The target is the effector-associated constant component EACC1 from an unclassified Streptomyces, or possibly one domain of it.

Target sequence: MRVTLQIDGDSTEGDVRSLFEWLLLDRTIRREVRVEMTSSSLPLPGQQGAPLDLVSLVLGSGISAGSLGVSIASWRATRPQKPTITVERADGSKVTITGATRDEAQHLIEQLLEE

Starting nanobody, numbered sequentially along the chain: QVQLVESGGGLVQAGGSLRLSCAASGRSFSALLFAWFRQAPGKEREFVAAVSPSSLTKYADSVKGRFTISRDNAKNTVFLQMNSLKPEDTAVYYCAAFDLSKRRIDYDDFDYWGQGTQVTVSS

Co-folded model of the target and the binder:
Amino acid sequence: MRVTLQIDGDSTEGDVRSLFEWLLLDRTIRREVRVEMTSSSLPLPGQQGAPLDLVSLVLGSGISAGSLGVSIASWRATRPQKPTITVERADGSKVTITGATRDEAQHLIEQLLEE
Amino acid sequence: QVQLVESGGGLVQAGGSLRLSCAASGRSFSALLFAWFRQAPGKEREFVAAVSPSSLTKYADSVKGRFTISRDNAKNTVFLQMNSLKPEDTAVYYCAAFDLSKRRIDYDDFDYWGQGTQVTVSS
């Protein structure tokens, strides 16, 4: 299953890098999830690259929606200013998390990934 | 290539403290995620702590609140400060690393390992 997290905040590329590193601290995620930083926009002609604003995940069979939801929500709670994140499945199902508590964010992400 | 050399192990009384060091040589220290693992006789190697390039940390439940991992990018060194040591902490401690300079990671385990340093905690 492919999932994307779009991160929107004051320091989006810093938050993208932080989430990437956070996810890769977890052995199960390193084994069961391919994690990539990407951009939602294409570079303009002559531009060397577009700003990173996405974390792309390809989920293996050994990762649970619950454990991934816990990891993402815990990361968001560590940010000085909690970023808005949009979690989207390949089928277009998505949830946007703006003002949620850690537990609410975890639950919303888990529900999305279990569908 | 990256080479990792641990130091700072030894014998210490229960309740005491030790600081382990892991000196890294080679390229790209600032792009490496580091971890400490330990292996006691007759047991499988277990995770202790990890630190990311931007100093995010993770700890095993058994050491949380007692151990602190840190990194010094200027000295190319990773530390494990171990406080309130218990006999159960007796093990060979290994430093390990893998390279996060790629935006995508294809490996599920660590690329580089040190030789290990013995920590013995007596009661």

Every structure and outcome here is a computational prediction, and none comes from an assay.

Q: How does the starting nanobody fare with A50→L + S52→G + L56→M, all in CDR2?

A: It underperforms in silico by a wide margin. Binder S52 donates a hydrogen bond to target E21, L56 rests against target W22, and A50 grazes target L25. Glycine has no hydroxyl to offer, which may matter, but the variant has no reliable pose in which to check.

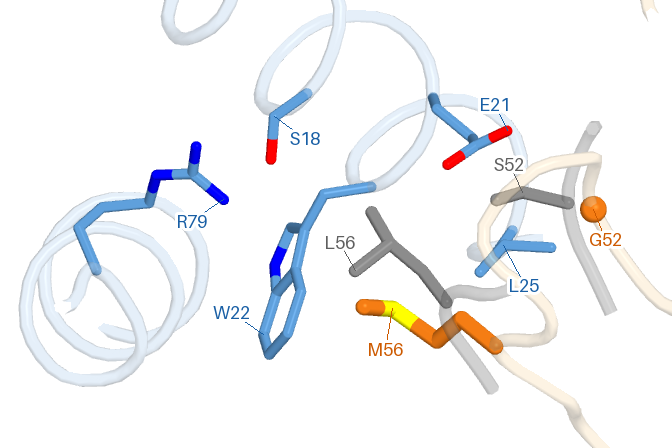
L56→M and S52→G near target E21, W22 and L25, with old side chains gray, new ones orange and target residues blue. Throughout, dashed lines are the polar contacts of just the one model drawn; the description keeps to bonds found in a majority of the models.

Q: What comes of T57→R + L100→K + Y107→S + F110→L?

A: This trial falls far short of the start in silico, with no dependable placement. Binder L100, in CDR3, sits against F20 and L24 on a target helix, a hydrophobic patch likely to disfavor a charged lysine. F110 also gives up the ring that meets target R30, so the cause is not isolated.

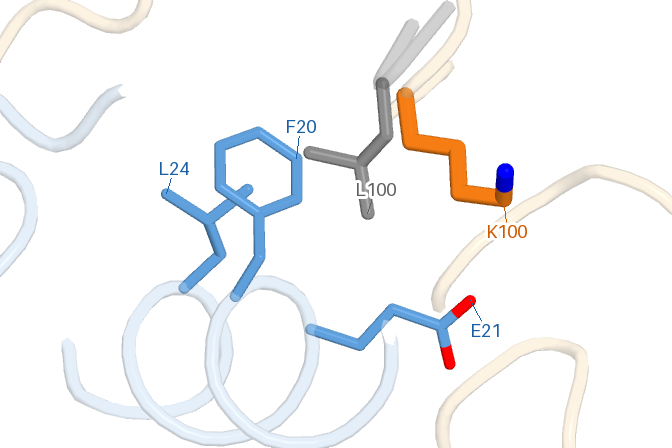
L100→K beside target F20, E21 and L24.

Q: What about T57→S + F98→P + R103→Y?

A: The variant heavily underperforms in silico, and its binding mode is uncertain. In the start, binder F98 leans on target R30, while R103 pairs backbone to backbone with M37 on a target strand. Proline removes the ring and restricts the backbone near the base of CDR3, possibly reshaping the loop.

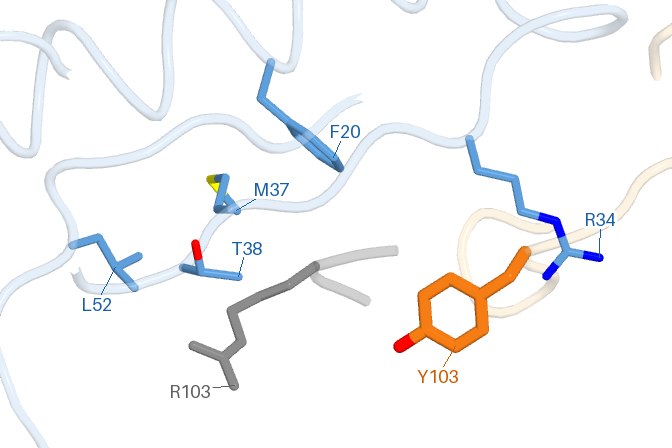
R103→Y near target F20, M37 and L52, with the variant laid onto the earlier pose.

Q: How does P53→M + R104→G compare with the start?

A: It underperforms in silico. Binder P53 touches target E21, and R104 lies across target R34 and E36. Glycine would relieve the like-charge pairing with R34 but sacrifice the packing. Both substitutions could loosen their loops, though no new pose is clear enough to tell.

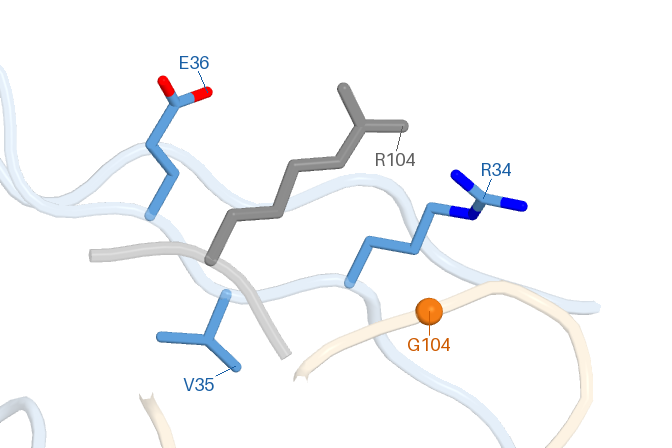
R104→G near target R34, V35 and E36, with the variant laid onto the earlier pose.

Q: What happens when CDR3 takes L100→Y + R103→Q + D108→S + F110→V?

A: In silico, the result again underperforms the start. The original side chains all meet the target: L100 at F20 and L24, R103 at M37, D108 at R31 and F110 at R30. Tyrosine may fit the leucine's space poorly and valine may not reach R30, but no settled pose confirms either idea.

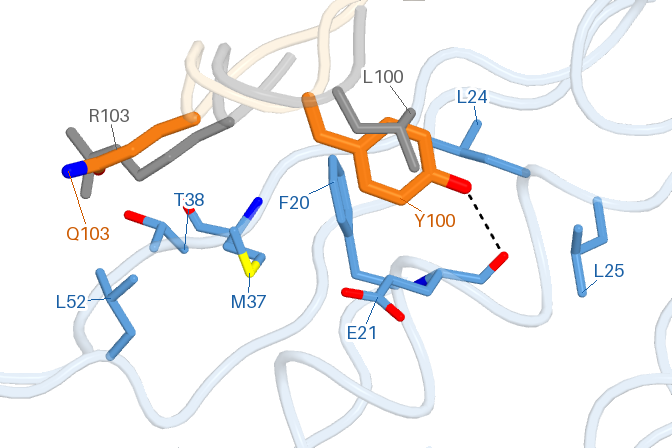
L100→Y and R103→Q near target F20, L24 and M37.

Q: Where does V51→L + K102→N + R103→Q + F110→P leave the design?

A: Far behind in silico, and without a convincing pose. Binder V51 and K102 only skim the target, whereas R103 and F110 lie against target M37 and R30. Proline at 110 could both remove a contact and distort CDR3, although any of the four substitutions may contribute.

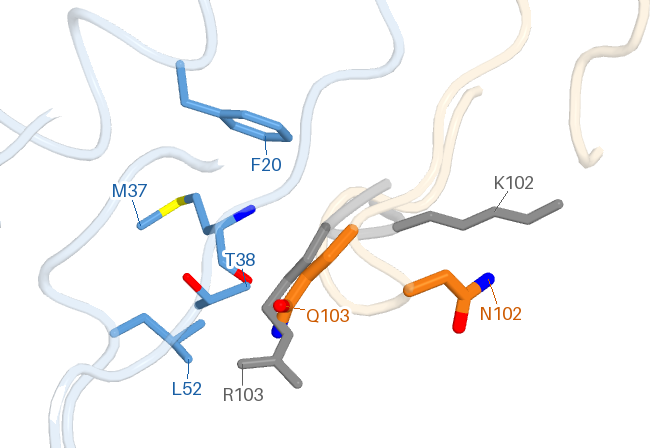
R103→Q and K102→N near target F20, M37 and L52.

Q: What is the effect of L33→K + L100→I + D106→N + Y107→D?

A: The combination underperforms severely in silico and cannot be placed with confidence. Binder L33, in CDR1, contacts target L25, and D106 forms a salt bridge with target R34. Lysine brings charge to a hydrophobic contact while asparagine removes it from an ionic one, and both are plausible costs.

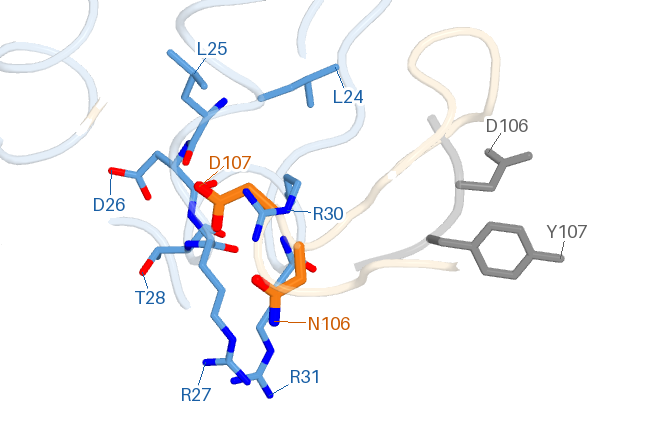
Y107→D and D106→N near target R27, R30 and R31, with the variant laid onto the earlier pose.

Q: How does the pair A50→L + S52→I do?

A: It underperforms the start by a long way in silico, leaving the pose unresolved. Isoleucine cannot reproduce the hydrogen bond from binder S52 to target E21, and leucine at 50 adds bulk near target L25. Both trials that replace S52 also carry A50→L, so the two effects cannot be separated.

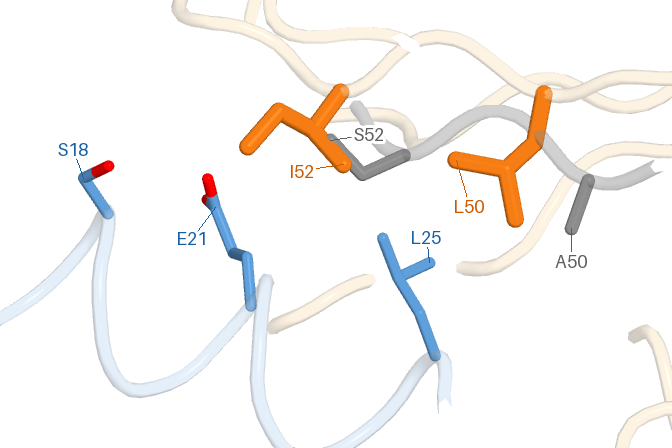
S52→I and A50→L near target S18, E21 and L25.

Q: And P53→L + R103→K?

A: Another large drop in silico, with no trustworthy pose. Lysine keeps the charge of binder R103 and could in principle keep its backbone bond to target M37. Suspicion therefore leans toward the loss of P53, whose rigid ring may shape CDR2 against target E21, but this remains an inference.

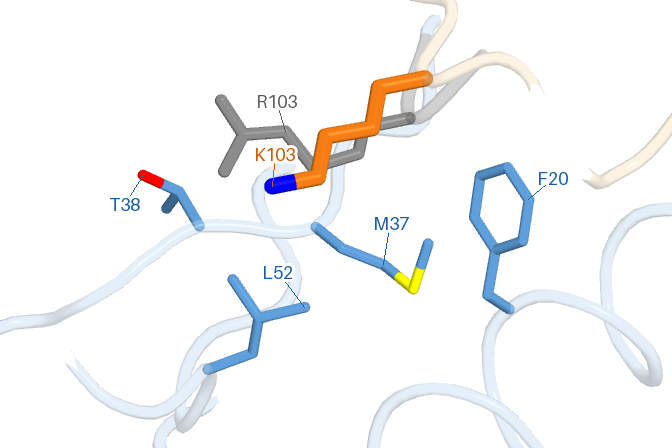
R103→K near target F20, M37 and L52.

Q: What does S54→L + Y107→G do to the starting nanobody?

A: It strongly outperforms the start in silico and becomes the best design so far. Binder L54 gives up serine's side-chain hydrogen bond to target E21, keeps the backbone one, and now lies along target R17, S18 and E21. Covering more of this helix may be the benefit.

G107, like the tyrosine, only brushes target R30. The pose shifts, parting binder R103 from target M37 and binder R104 from target R34. Both substitutions carry forward, and neither can claim the gain alone.

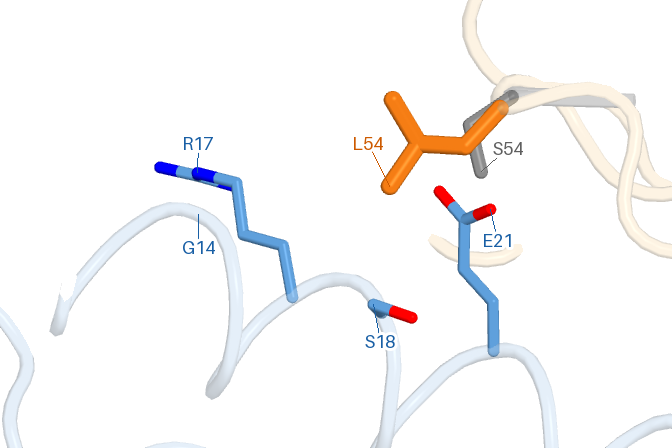
S54→L beside target R17, S18 and E21.

Q: On this new background, what follows from L56→Q + F98→L + D109→T?

A: The variant underperforms the best design so far in silico. Binder Q56 stays against target S18 and W22 and adds hydrogen bonds to target S18 and R79. However, L98 largely loses phenylalanine's contact with target R30, and binder R104 again approaches the like-charged target R34, even as R103 regains its backbone bond.

Position 109 has no steady contact either way, so the contacts do not fully explain the loss.

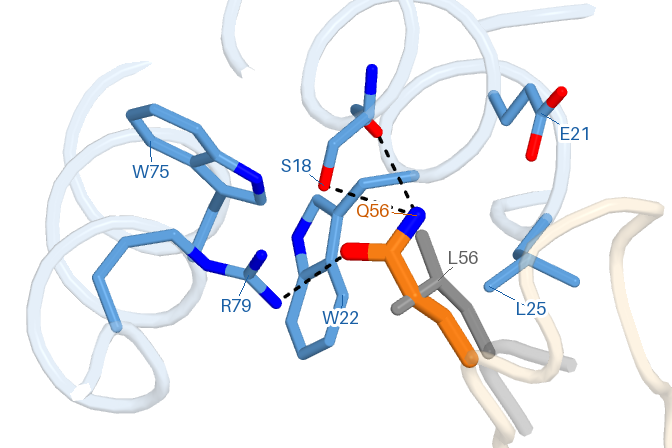
L56→Q near target S18, W22 and R79.

Q: What about L56→Q + F98→L + R103→L + F110→Y?

A: This set outperforms the best design so far in silico, and all four substitutions are kept. Binder Q56 hydrogen-bonds to the side chain and backbone of target S18, while L98 again hardly reaches target R30. L103 restores the backbone pairing with target M37 and nestles against it, and Y110 hydrogen-bonds to R30. Framework residue F37 also gains contact with target R27.

The previous trial shares the first two substitutions, so the difference points to L103, Y110 or the retained D109.

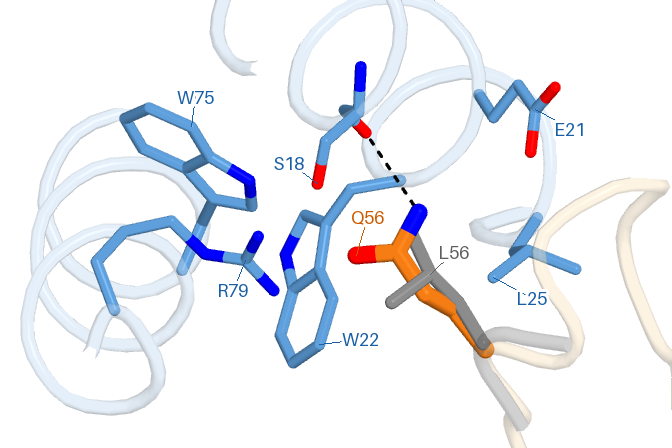
L56→Q near target S18, E21 and W22.

Q: How does the updated design respond to K58→Y + D106→M + Y110→D?

A: It underperforms sharply in silico. Binder Y58 spreads over target S18, E21, W22 and L25 and hydrogen-bonds to E21, but lysine's salt bridge to target D26 is gone. M106 trades the salt bridge with target R34 for packing, and D110 loses hold of target R30.

The pose shifts, and binder S52 loses its bond to E21. The added packing apparently does not make up for the lost polar pairs.

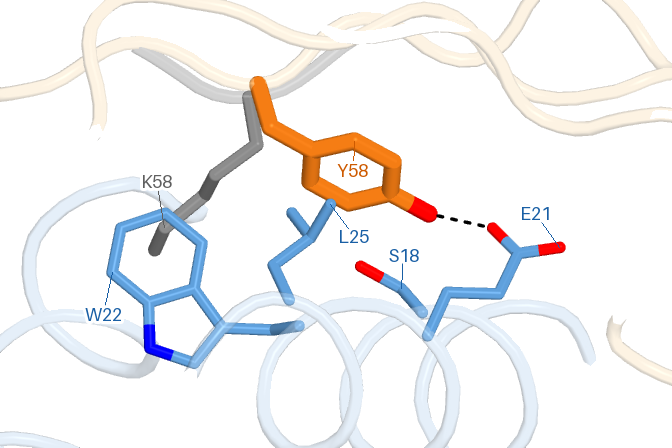
K58→Y near target S18, E21, W22 and L25, with the old binder laid onto the new pose.

Q: What results from L33→R + L98→I + R104→H + D106→L?

A: In silico it badly underperforms the best design so far, and no credible pose emerges. Binder L33 now covers target L24 and L25, an unpromising place for arginine's charge. Leucine at 106 cannot form the salt bridge with target R34, and histidine shortens the side chain that spans target R34 and E36.

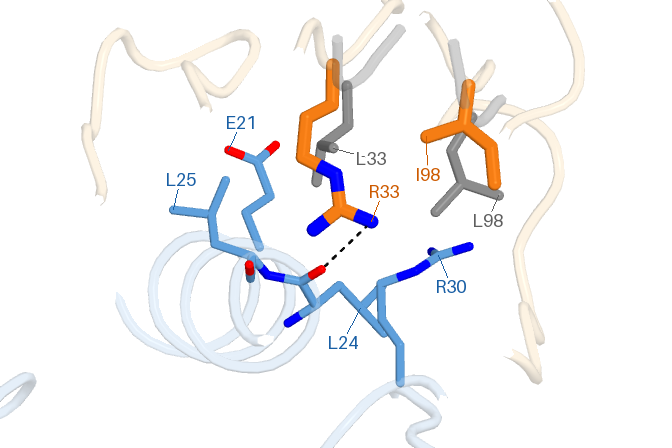
L33→R and L98→I near target L24, L25 and R30.

Q: How does L54→Y + Q56→F + L100→H + G107→W fare?

A: It underperforms by a large margin in silico, with its placement in doubt. Rings replace binder L54 and L100, both against the target's E21 helix, along with Q56, which bonds to target S18, and G107, whose backbone bonds to target R30. Crowding is possible, and phenylalanine cannot make glutamine's hydrogen bonds.

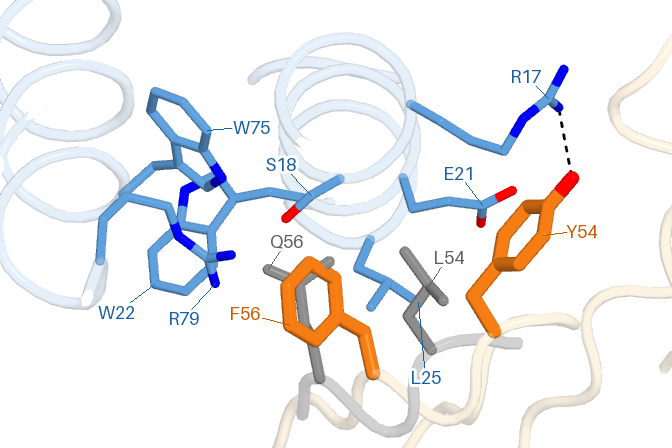
Q56→F and L54→Y near target R17, S18, E21 and W22.

Q: What is the verdict on L33→F + L98→F + R104→Q + D108→E?

A: The design underperforms in silico. Binder F33 extends the contact with target L24 and L25 to E21, and F98 regains target R30. Yet Q104 loses target R34 and E36, binder L103 leaves target M37, and E108 drops aspartate's contacts, including a salt bridge to target R27 that binder D109 picks up.

CDR3's release of the target strand probably outweighs the extra aromatic contact.

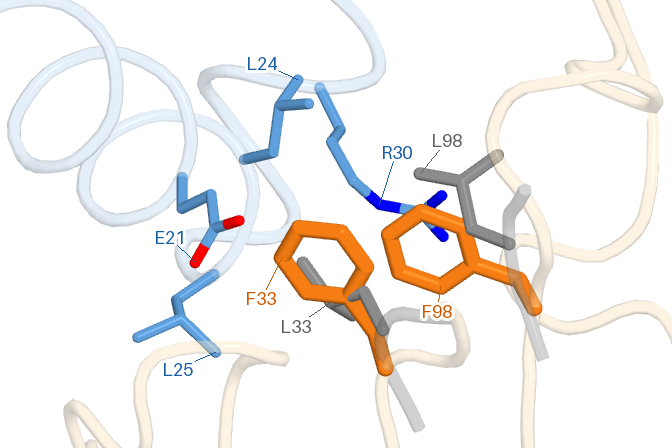
L33→F and L98→F near target E21, L24, L25 and R30.

Q: What happens with P53→N + L54→K + K58→W + L98→W?

A: The variant lands far below the best design so far in silico and has no well-defined pose. Three CDR2 contacts are altered together: P53 on target E21, L54 along target R17 and S18, and K58 with target D26. Lysine at 54 may be repelled by R17, and tryptophan at 58 cannot form a salt bridge.

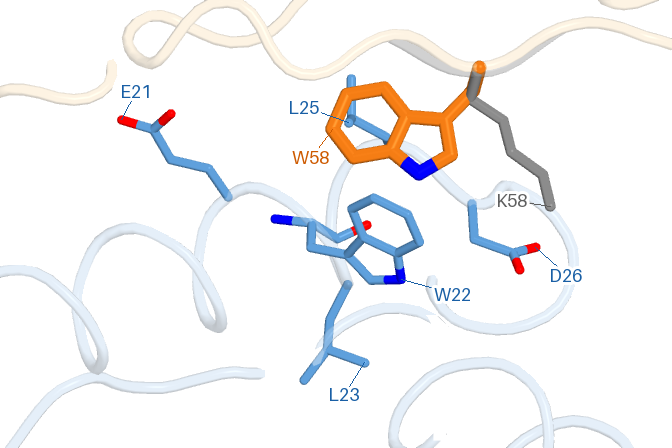
K58→W near target W22, L25 and D26, with the variant laid onto the earlier pose.

Q: How does T57→Y + K58→E + D109→Y + Y110→F compare?

A: It greatly underperforms in silico. Binder E58 loses the salt bridge to target D26 and most of its contact with target L25, while F110 lacks the hydroxyl that bonds to target R30. Y57 remains peripheral, and Y109 keeps the backbone bond to R30. Reversing the charge near D26 is a likely cost, though it is not tested alone.

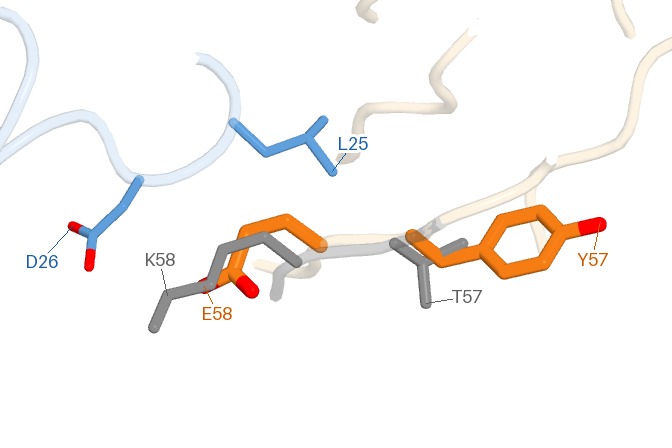
K58→E and T57→Y near target L25 and D26.

Q: What does L98→I + G107→R + Y110→H bring?

A: It outperforms the best design so far in silico and takes its place. Binder I98 packs against target R30, which leucine only grazed. R107 exchanges glycine's backbone bond to R30 for contact with target R31, while H110 loses the hydrogen bond to R30 and binder D108 loses its contacts.

Meanwhile, binder L100 and I105 both gain contact with target F20, and I105 also reaches R30. This closer hydrophobic fit may explain the gain, which belongs to the three substitutions jointly.

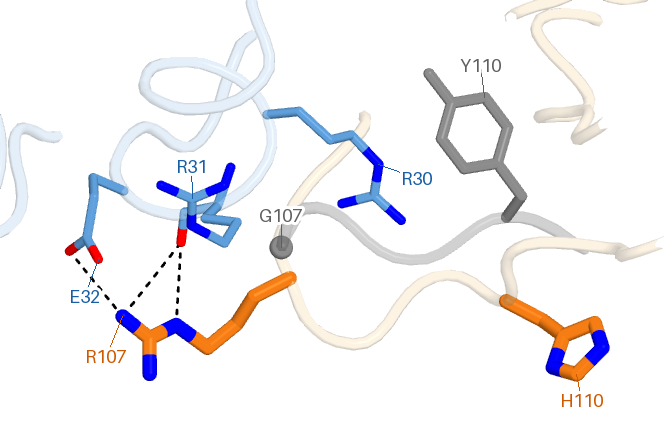
G107→R and Y110→H near target R30, R31 and E32.

That design is the best overall. It carries S54→L + L56→Q + F98→I + R103→L + Y107→R + F110→H, far outperforms the start in silico, and has a confidently predicted interface.

Final sequence: QVQLVESGGGLVQAGGSLRLSCAASGRSFSALLFAWFRQAPGKEREFVAAVSPLSQTKYADSVKGRFTISRDNAKNTVFLQMNSLKPEDTAVYYCAAIDLSKLRIDRDDHDYWGQGTQVTVSS

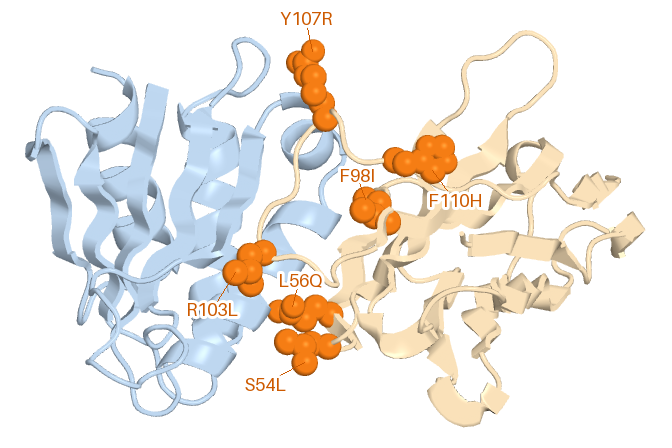
The final complex, with the target pale blue, the binder pale orange and side chains that differ from the start as orange spheres.

For this target, the predictions favor aliphatic side chains at binder positions 33, 100 and 105, covering target F20, L24 and L25. In CDR2, they favor S52 and P53 against target E21, leucine at 54 along the same helix, glutamine at 56 bonding to target S18, and lysine at 58 paired with target D26.

In the favored CDR3, L103 and I105 make backbone bonds to target M37 and V35, with R104 lying across target R34 and E36. The target's arginines form the other main surface: binder I98, D106 and D109 meet R30, D111 forms salt bridges with R27 and R30, R107 touches R31, and framework F37 and F47 rest on R27.

The predictions argue against charge at 33 or 100, replacing S52, P53 or K58, shortening R104, and removing the acid at 106. Every substitution was tried in combination, so these preferences are inferred from patterns across trials.